User: The target is a DUF3168 domain-containing protein, possibly just one domain of it.

Target sequence: MKIGAAALQKALFEALKNDGELIETLGGERVYDHVPARTPFPYVTLGETMCRDWSTASEEGGEHFLNIQIWARESGRKRVLDIAAKIAMRLDEKPVEIEGHRLVNLMLTEVLARNTDGLGSYLGTMRYRAVTEPA

Starting minibinder: NENEPVALDELFRLLDEFERVLEEFRRSGGDPELSERLFELIKRLNELGSRHNRQNLELSDEAQEFFRRYGDAVFDFARERREFERQR

In silico complex, binder last:
């Protein structure tokens, strides 16, 4: 049961995809749910959301654990962290509007960066925890 | 300001206050004035916590513990607030 999860994910996707500073840093509108084949680095994907409602299926509020992945090459670790900073800034500076729900809290809880291919490619993972309730 | 460092000690002090006000909120049966105060504290904690994260993207164990504790407290508040509203 994912109360508000789809709306939250849609809102996060739109916030990041449309952020001018992030677009400039990525070299395009490179934020995806589903990555096209041969997508050039760098790019950002939204991972699956794990939801926990407040007790039963009849409860409307919930808690969300979600990941944002950052894929980069050439100076990849620094590039991942630079992009993570832009994402964090965007999500901190403007409230994310969720249709039909109130975002009580959206907080970054962890950032990881790891080498994925031995050739300078890095995967960054930003972990967020959110709490939503009915508007 | 955005360039001013945020100390974990300050974050924990605000979280302690949030938890104290949350306990008062519980004892009062969901007093709307305490609910408003808790939302104000969330606003402040989010502002400072987010600034800390932007300054220290790879978080220490202590910072991770703060964010875990804070997240739990906000979750409890949101759930309990709704429960009190349903009972009215």
């Amino acid at each position: 049961m994912k109360i508000g999860a789809a709306a939250l994910q849609k809102a996060l996707f739109e916030a990041l995809k449309n952020d001018g500073e992030l677009i400039e840093t990525l070299g395009g509108e490179r934020v995806y749910d589903h990555v096209p084949a041969r997508t050039p680095f760098p790019y950002v994907t939204l991972g699956e959301t794990m939801c926990r409602d407040w007790s039963t299926a009849s409860e409307e509020g919930g808690e969300h654990f979600l990941n944002i992945q950052i894929w980069a090459r050439e100076s990849g670790r620094k590039r991942v962290l630079d992009i993570a900073a832009k994402i964090a800034m965007r999500l901190d500076e403007k409230p994310v509007e969720i249709e039909g729900h109130r975002l009580v809290n959206l907080m970054l809880t962890e950032v990881l960066a790891r080498n994925t291919d031995g050739l300078g490619s890095y995967l960054g993972t930003m972990r967020y925890r959110a709490v939503t309730e009915p508007a | 300001n955005e360039n001013e460092p945020v100390a974990l000690d300050e974050l924990f002090r605000l979280l302690d206050e949030f938890e104290r006000v949350l306990e008062e909120f519980r004892r009062s049966g969901g007093d709307p004035e305490l609910s408003e105060r808790l939302f104000e504290l969330i606003k402040r904690l989010n502002e400072l916590g987010s600034r800390h994260n932007r300054q220290n993207l790879e978080l220490s164990d202590e910072a991770q513990e703060f964010f875990r504790r804070y997240g739990d407290a906000v979750f409890d508040f949101a759930r309990e607030r709704r429960e009190f509203e349903r009972q009215r």

Where is the site?

Reply: It spans a helical stretch of the target from R77 to E93, strands bearing N105, M107 and R129, and a loop at W54. All structures and outcomes here come from computation, not experiment. Each round mutates the baseline, the best binder so far.

User: Round one changes N to H at position 46, S to Y at position 50 and R to L at position 79. N46 and S50 hydrogen-bond to target N105 and D92, respectively, and R79 rests on target W54. Does this tend to improve or spoil predicted binding?

Reply: It tends to spoil it badly. No reliable pose emerges, so the cause is unclear, though both hydrogen bonds are at risk.

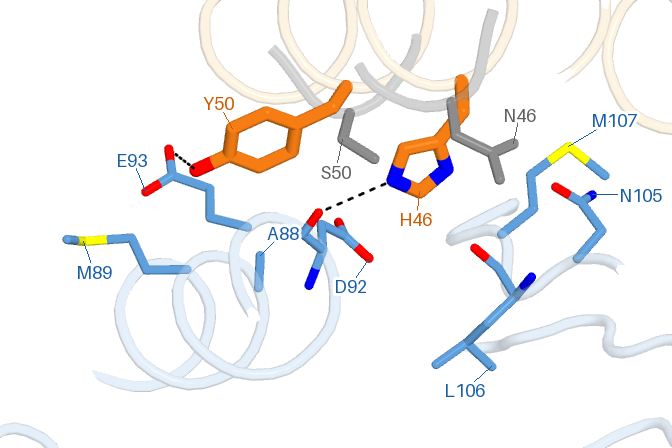
N to H at position 46 and S to Y at position 50 near target D92, N105 and M107, with old side chains gray, new ones orange and target residues blue. Each close-up shows one of several predicted models, with close polar atoms joined by dashes; the description keeps to bonds found in a majority of the models.

User: What's the predicted outcome of F to L at position 39, N to F at position 46 and V to S at position 74? F39 touches target R102, while N46 and V74 meet target N105.

Reply: A large reduction, with no trustworthy pose. Phenylalanine cannot keep N46's hydrogen bond, which may contribute.

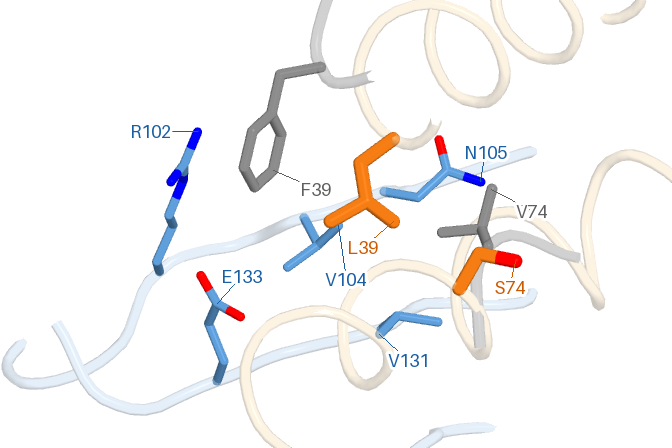
V to S at position 74 and F to L at position 39, laid onto the baseline pose near target R102 and N105.

User: Take S to P at position 50, D to V at position 72 and R to N at position 82. They replace a hydrogen bond to target D92 and salt bridges to target R129 and E60. True or false: predicted binding changes very little.

Reply: False; it deteriorates sharply, and the pose is uncertain. Proline may disrupt the binder's second helix, and both bridging charges disappear.

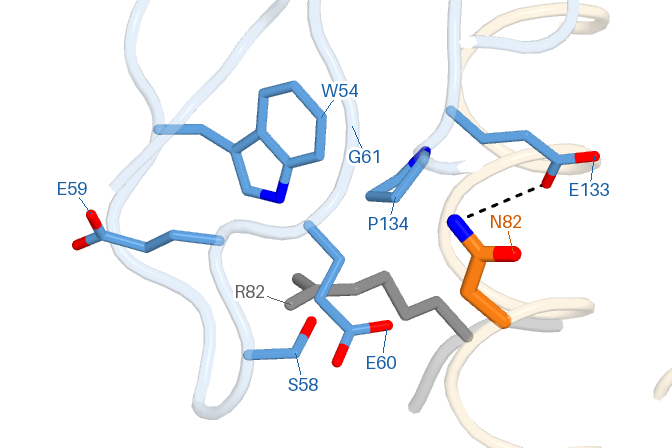
R to N at position 82 near target W54 and E60.

User: Next come I to V at position 42, Y to W at position 70 and R to D at position 81. I42 and Y70 graze target N105, and R81 pairs with target E133 near R102. How does the modelled interaction alter?

Reply: It is diminished. V42 and W70 remain peripheral, and D81 has no stable partner. Losing the salt bridge plausibly matters.

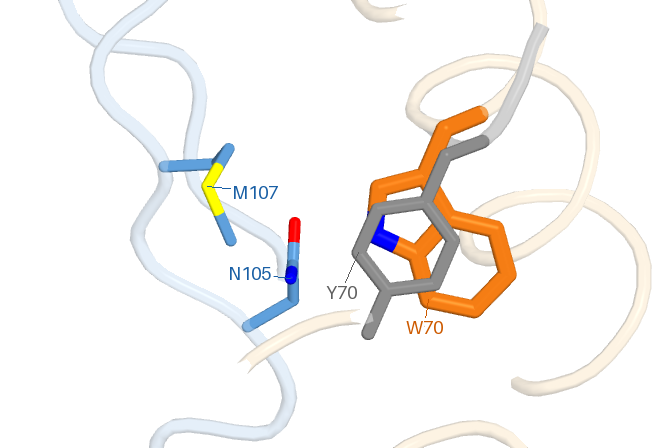
Y to W at position 70 beside target N105 and M107.

User: Consider D to E at position 16, S to G at position 50 and F to Y at position 67. D16 has no lasting target contact, S50 bonds to target D92, and F67 touches target M107. Is predicted binding better or worse?

Reply: Better, so all three carry forward. E16 stays clear, G50 only brushes D92, and Y67 keeps M107. Binder R54 and Y70 gain packing against target D92 and M107, which may help, but no single mutation can be credited.

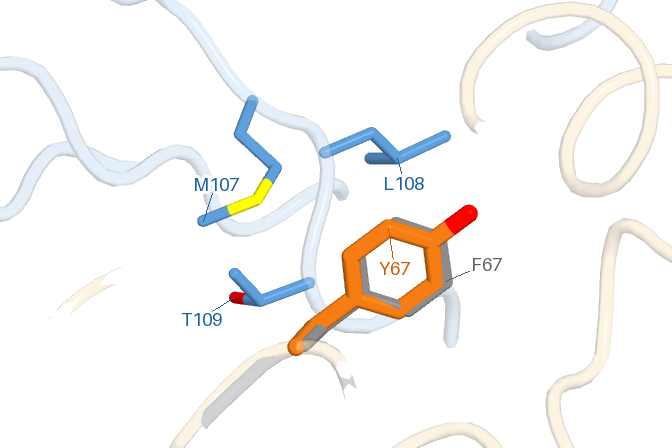
F to Y at position 67 beside target M107 and T109.

User: True or false: Y to V at position 67, where tyrosine lies against target M107, would boost predicted affinity.

Reply: True, it goes up, and valine joins the baseline. It touches both M107 and T109 on the target, while binder R54 gains a salt bridge to target E93. As the only mutation, it earns the credit. A compact, branched side chain probably fits this strand better.

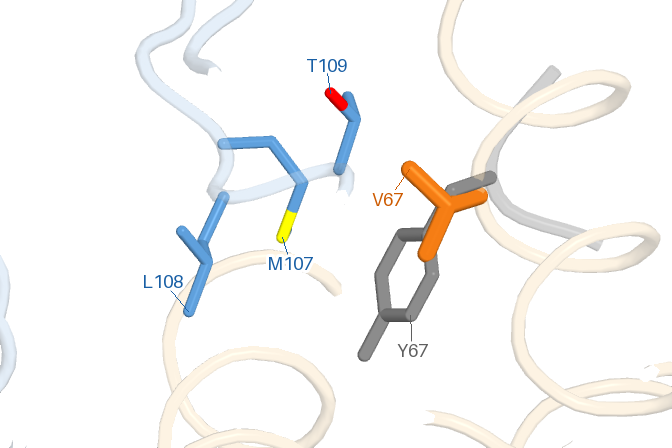
Y to V at position 67 beside target M107 and T109.

User: Now G to E at position 71, F to L at position 75 and R to H at position 81. G71 skims target R129, F75 contacts target W54 and E63, and R81 bridges to target E133. Does predicted binding tend to improve or suffer?

Reply: It suffers greatly. E71 hydrogen-bonds to target N105 and L75 keeps W54, but H81 loses its partner and binder V74 leaves N105. Those losses may outweigh the new bond.

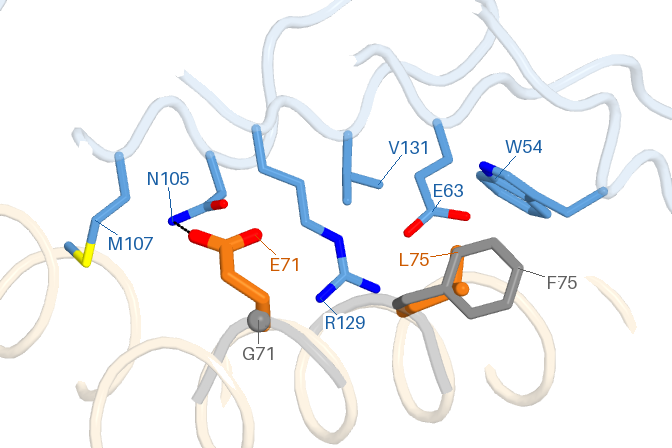
F to L at position 75 and G to E at position 71 near target W54, N105 and R129.

User: What's the computed outcome of G to R at position 50, N to I at position 53 and Q to K at position 64? G50 grazes target D92 and M107, N53 hydrogen-bonds to target L108's backbone, and Q64 brushes target T109.

Reply: An improvement, and all three are kept. On the target, R50 forms a salt bridge with D92, lies against M107 and hydrogen-bonds to L106's backbone. I53 meets L108, and K64 pairs with E110. Matching charges and hydrophobic packing likely share the gain.

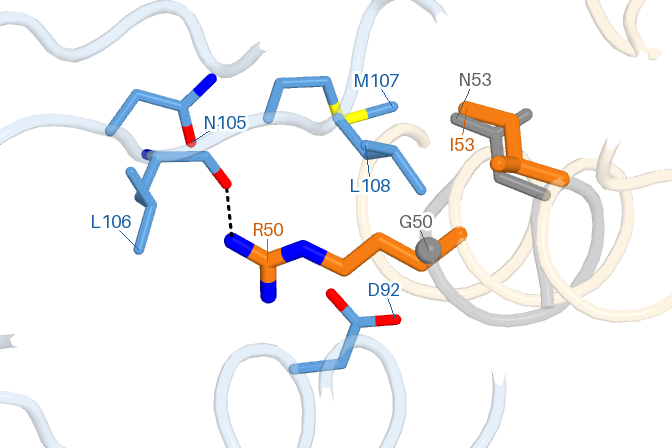
G to R at position 50 and N to I at position 53 near target D92, L106 and L108.

User: Take F to P at position 39, I to L at position 53 and R to Q at position 79, which currently touch target R102, L108 and W54. True or false: modelled binding hardly changes.

Reply: False; it deteriorates steeply. L53 and Q79 keep their partners, with L53 adding target M107, but P39 loses R102. Proline may also distort its helix.

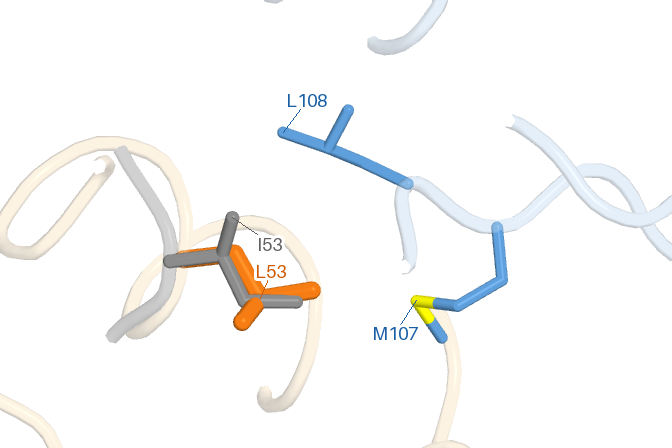
I to L at position 53 beside target M107 and L108.

User: Next are R to E at position 54, L to N at position 57 and A to D at position 78. R54 bridges to target D92, L57 covers target A84, A85 and V111, and A78 meets target W54 and V104. What happens to the predicted interaction?

Reply: It is greatly diminished, with no dependable pose. Presumably D92 repels glutamate, and the hydrophobic patches suit polar residues poorly.

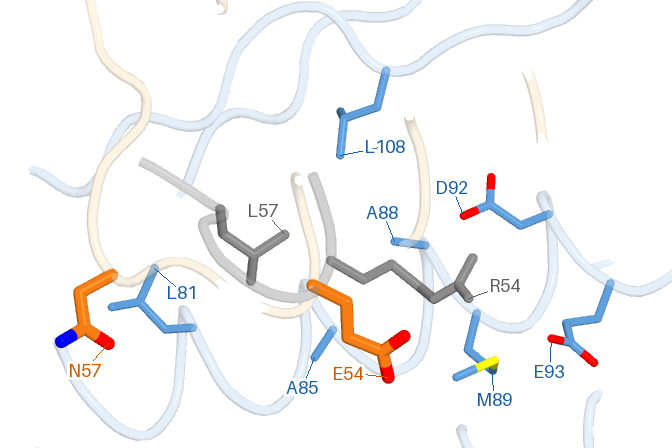
R to E at position 54 and L to N at position 57, laid onto the baseline pose near target A85 and D92.

User: Consider I to T at position 42, I to M at position 53 and V to Y at position 67. I42 skims target N105, I53 touches target L108, and V67 now touches target T109. Is computed binding better or worse?

Reply: Far worse. T42 loses contact, M53 adds T109 and Y67 keeps it, while binder N46 and V74 both lose N105. Restoring tyrosine reverses an earlier gain and probably contributes.

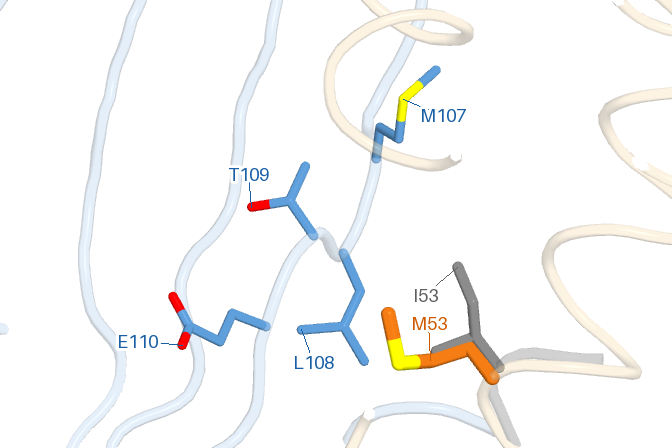
I to M at position 53 beside target L108 and T109.

User: Try R to K at position 50, A to Q at position 78 and R to Y at position 86. R50 holds target D92, L106 and M107, A78 meets target W54 and V104, and R86 has no regular partner. True or false: predicted affinity rises.

Reply: False; it falls a long way. K50 stays near D92 and M107 without the salt bridge or backbone bond, suggesting positive charge alone cannot replace arginine. Q78 shifts to target V131, and Y86 remains unengaged.

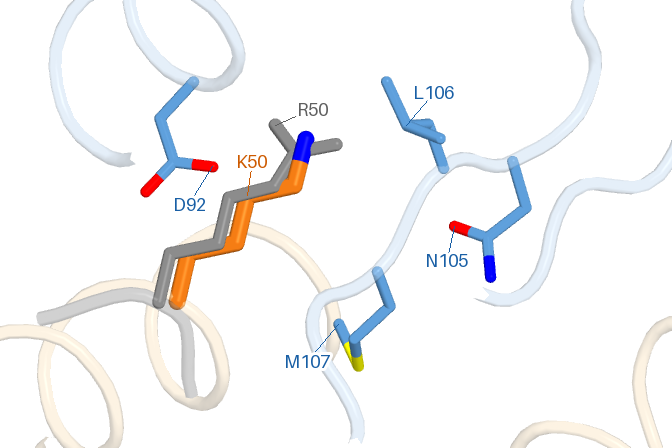
R to K at position 50 near target D92, L106 and M107.

User: How about R to Y at position 50, K to P at position 64 and V to A at position 67? R50 and K64 pair with target D92 and E110, and V67 touches target T109. Does this tend to improve or spoil modelled binding?

Reply: It spoils it severely. Y50 moves to target A88, P64 loses contact, and A67 keeps T109. Binder R54 also leaves D92, so lost charge pairing is a likely cause.

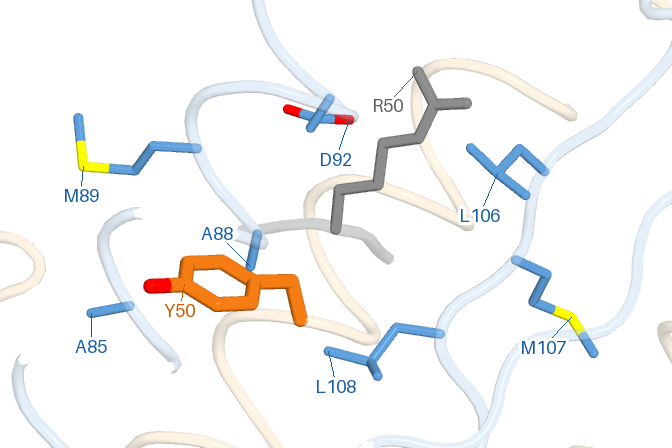
R to Y at position 50 near target A88 and D92.

User: What's the predicted outcome of R to Y at position 54, V to Q at position 67 and R to H at position 82? R54 engages target A88, M89 and D92, V67 touches target T109, and R82 now touches target P134.

Reply: A reduction. Q67 and H82 keep their partners, while Y54 hydrogen-bonds to the target backbone at A84 and A85. That apparently fails to repay its lost salt bridge and binder R50's lost bond to target L106.

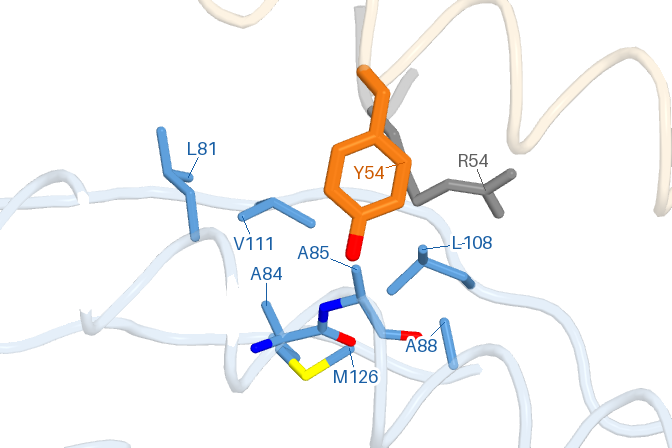
R to Y at position 54 near target A84, A85 and V111, with the old binder laid onto the new pose.

User: Take E to R at position 2, G to L at position 71 and R to V at position 81. E2 sits near the like-charged target E93, G71 skims target R129, and R81 pairs with target E133. True or false: predicted binding barely moves.

Reply: False; it deteriorates heavily. R2 and V81 find no stable partners. L71 reaches target M107 and R129, but binder V74 leaves target N105, as it does with E71. Bulk here may push the helix away.

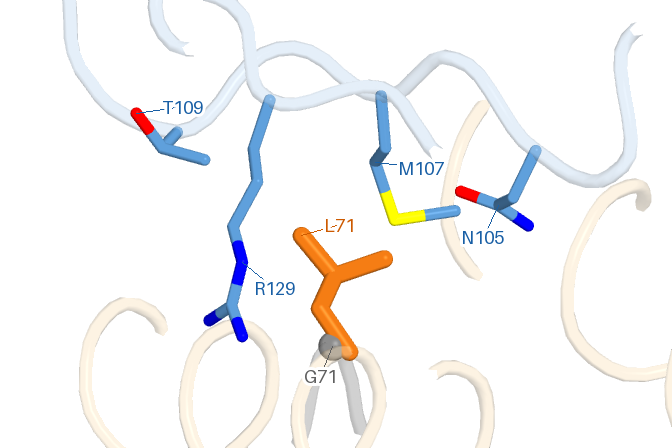
G to L at position 71 near target M107 and R129.

User: Consider F to V at position 39, R to E at position 54 and Y to F at position 70, which currently engage target R102, D92 and M107. How does the computed interaction alter?

Reply: It is much diminished, and the pose shifts. F70 keeps M107, but V39 loses contact and E54 only grazes target A85 and A88. Binder R50 loses its bond to target L106. Repulsion between E54 and D92 may drive the shift.

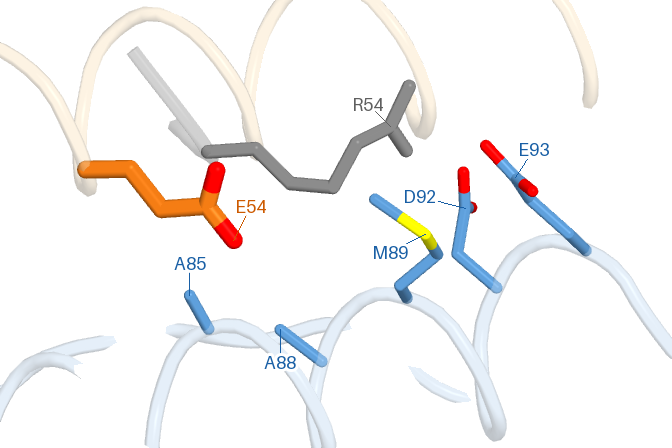
R to E at position 54 near target A88 and D92.

User: Which design is best overall?

Reply: The round eight baseline, predicted to bind far better than the start. It carries E16, R50, I53, K64 and V67.

Its sequence: NENEPVALDELFRLLEEFERVLEEFRRSGGDPELSERLFELIKRLNELGRRHIRQNLELSDEAKEFVRRYGDAVFDFARERREFERQR

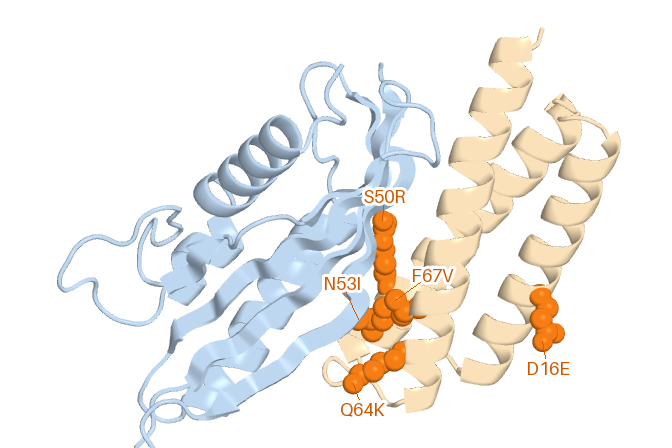
The final complex, with the target pale blue, the binder pale orange and side chains differing from the start as orange spheres.

User: What does this target want from a binder?

Reply: The predictions favor arginines at binder positions 50 and 54 facing target D92, lysine at 64 facing E110, and arginine at 81 facing E133. They favor hydrophobic side chains elsewhere: isoleucine at 53 against target L108, leucine at 57 against A84, A85 and V111, compact valine at 67 against T109, and phenylalanines at 39 and 75 against R102 and W54. The best design also keeps N46 and V74 on target N105, and D72 paired with target R129.

They disfavor helical prolines, glutamate at 54, lysine or tyrosine at 50, and larger side chains at 71 and 78. Only valine at 67 is tested alone, so the other preferences are inferences from grouped mutations.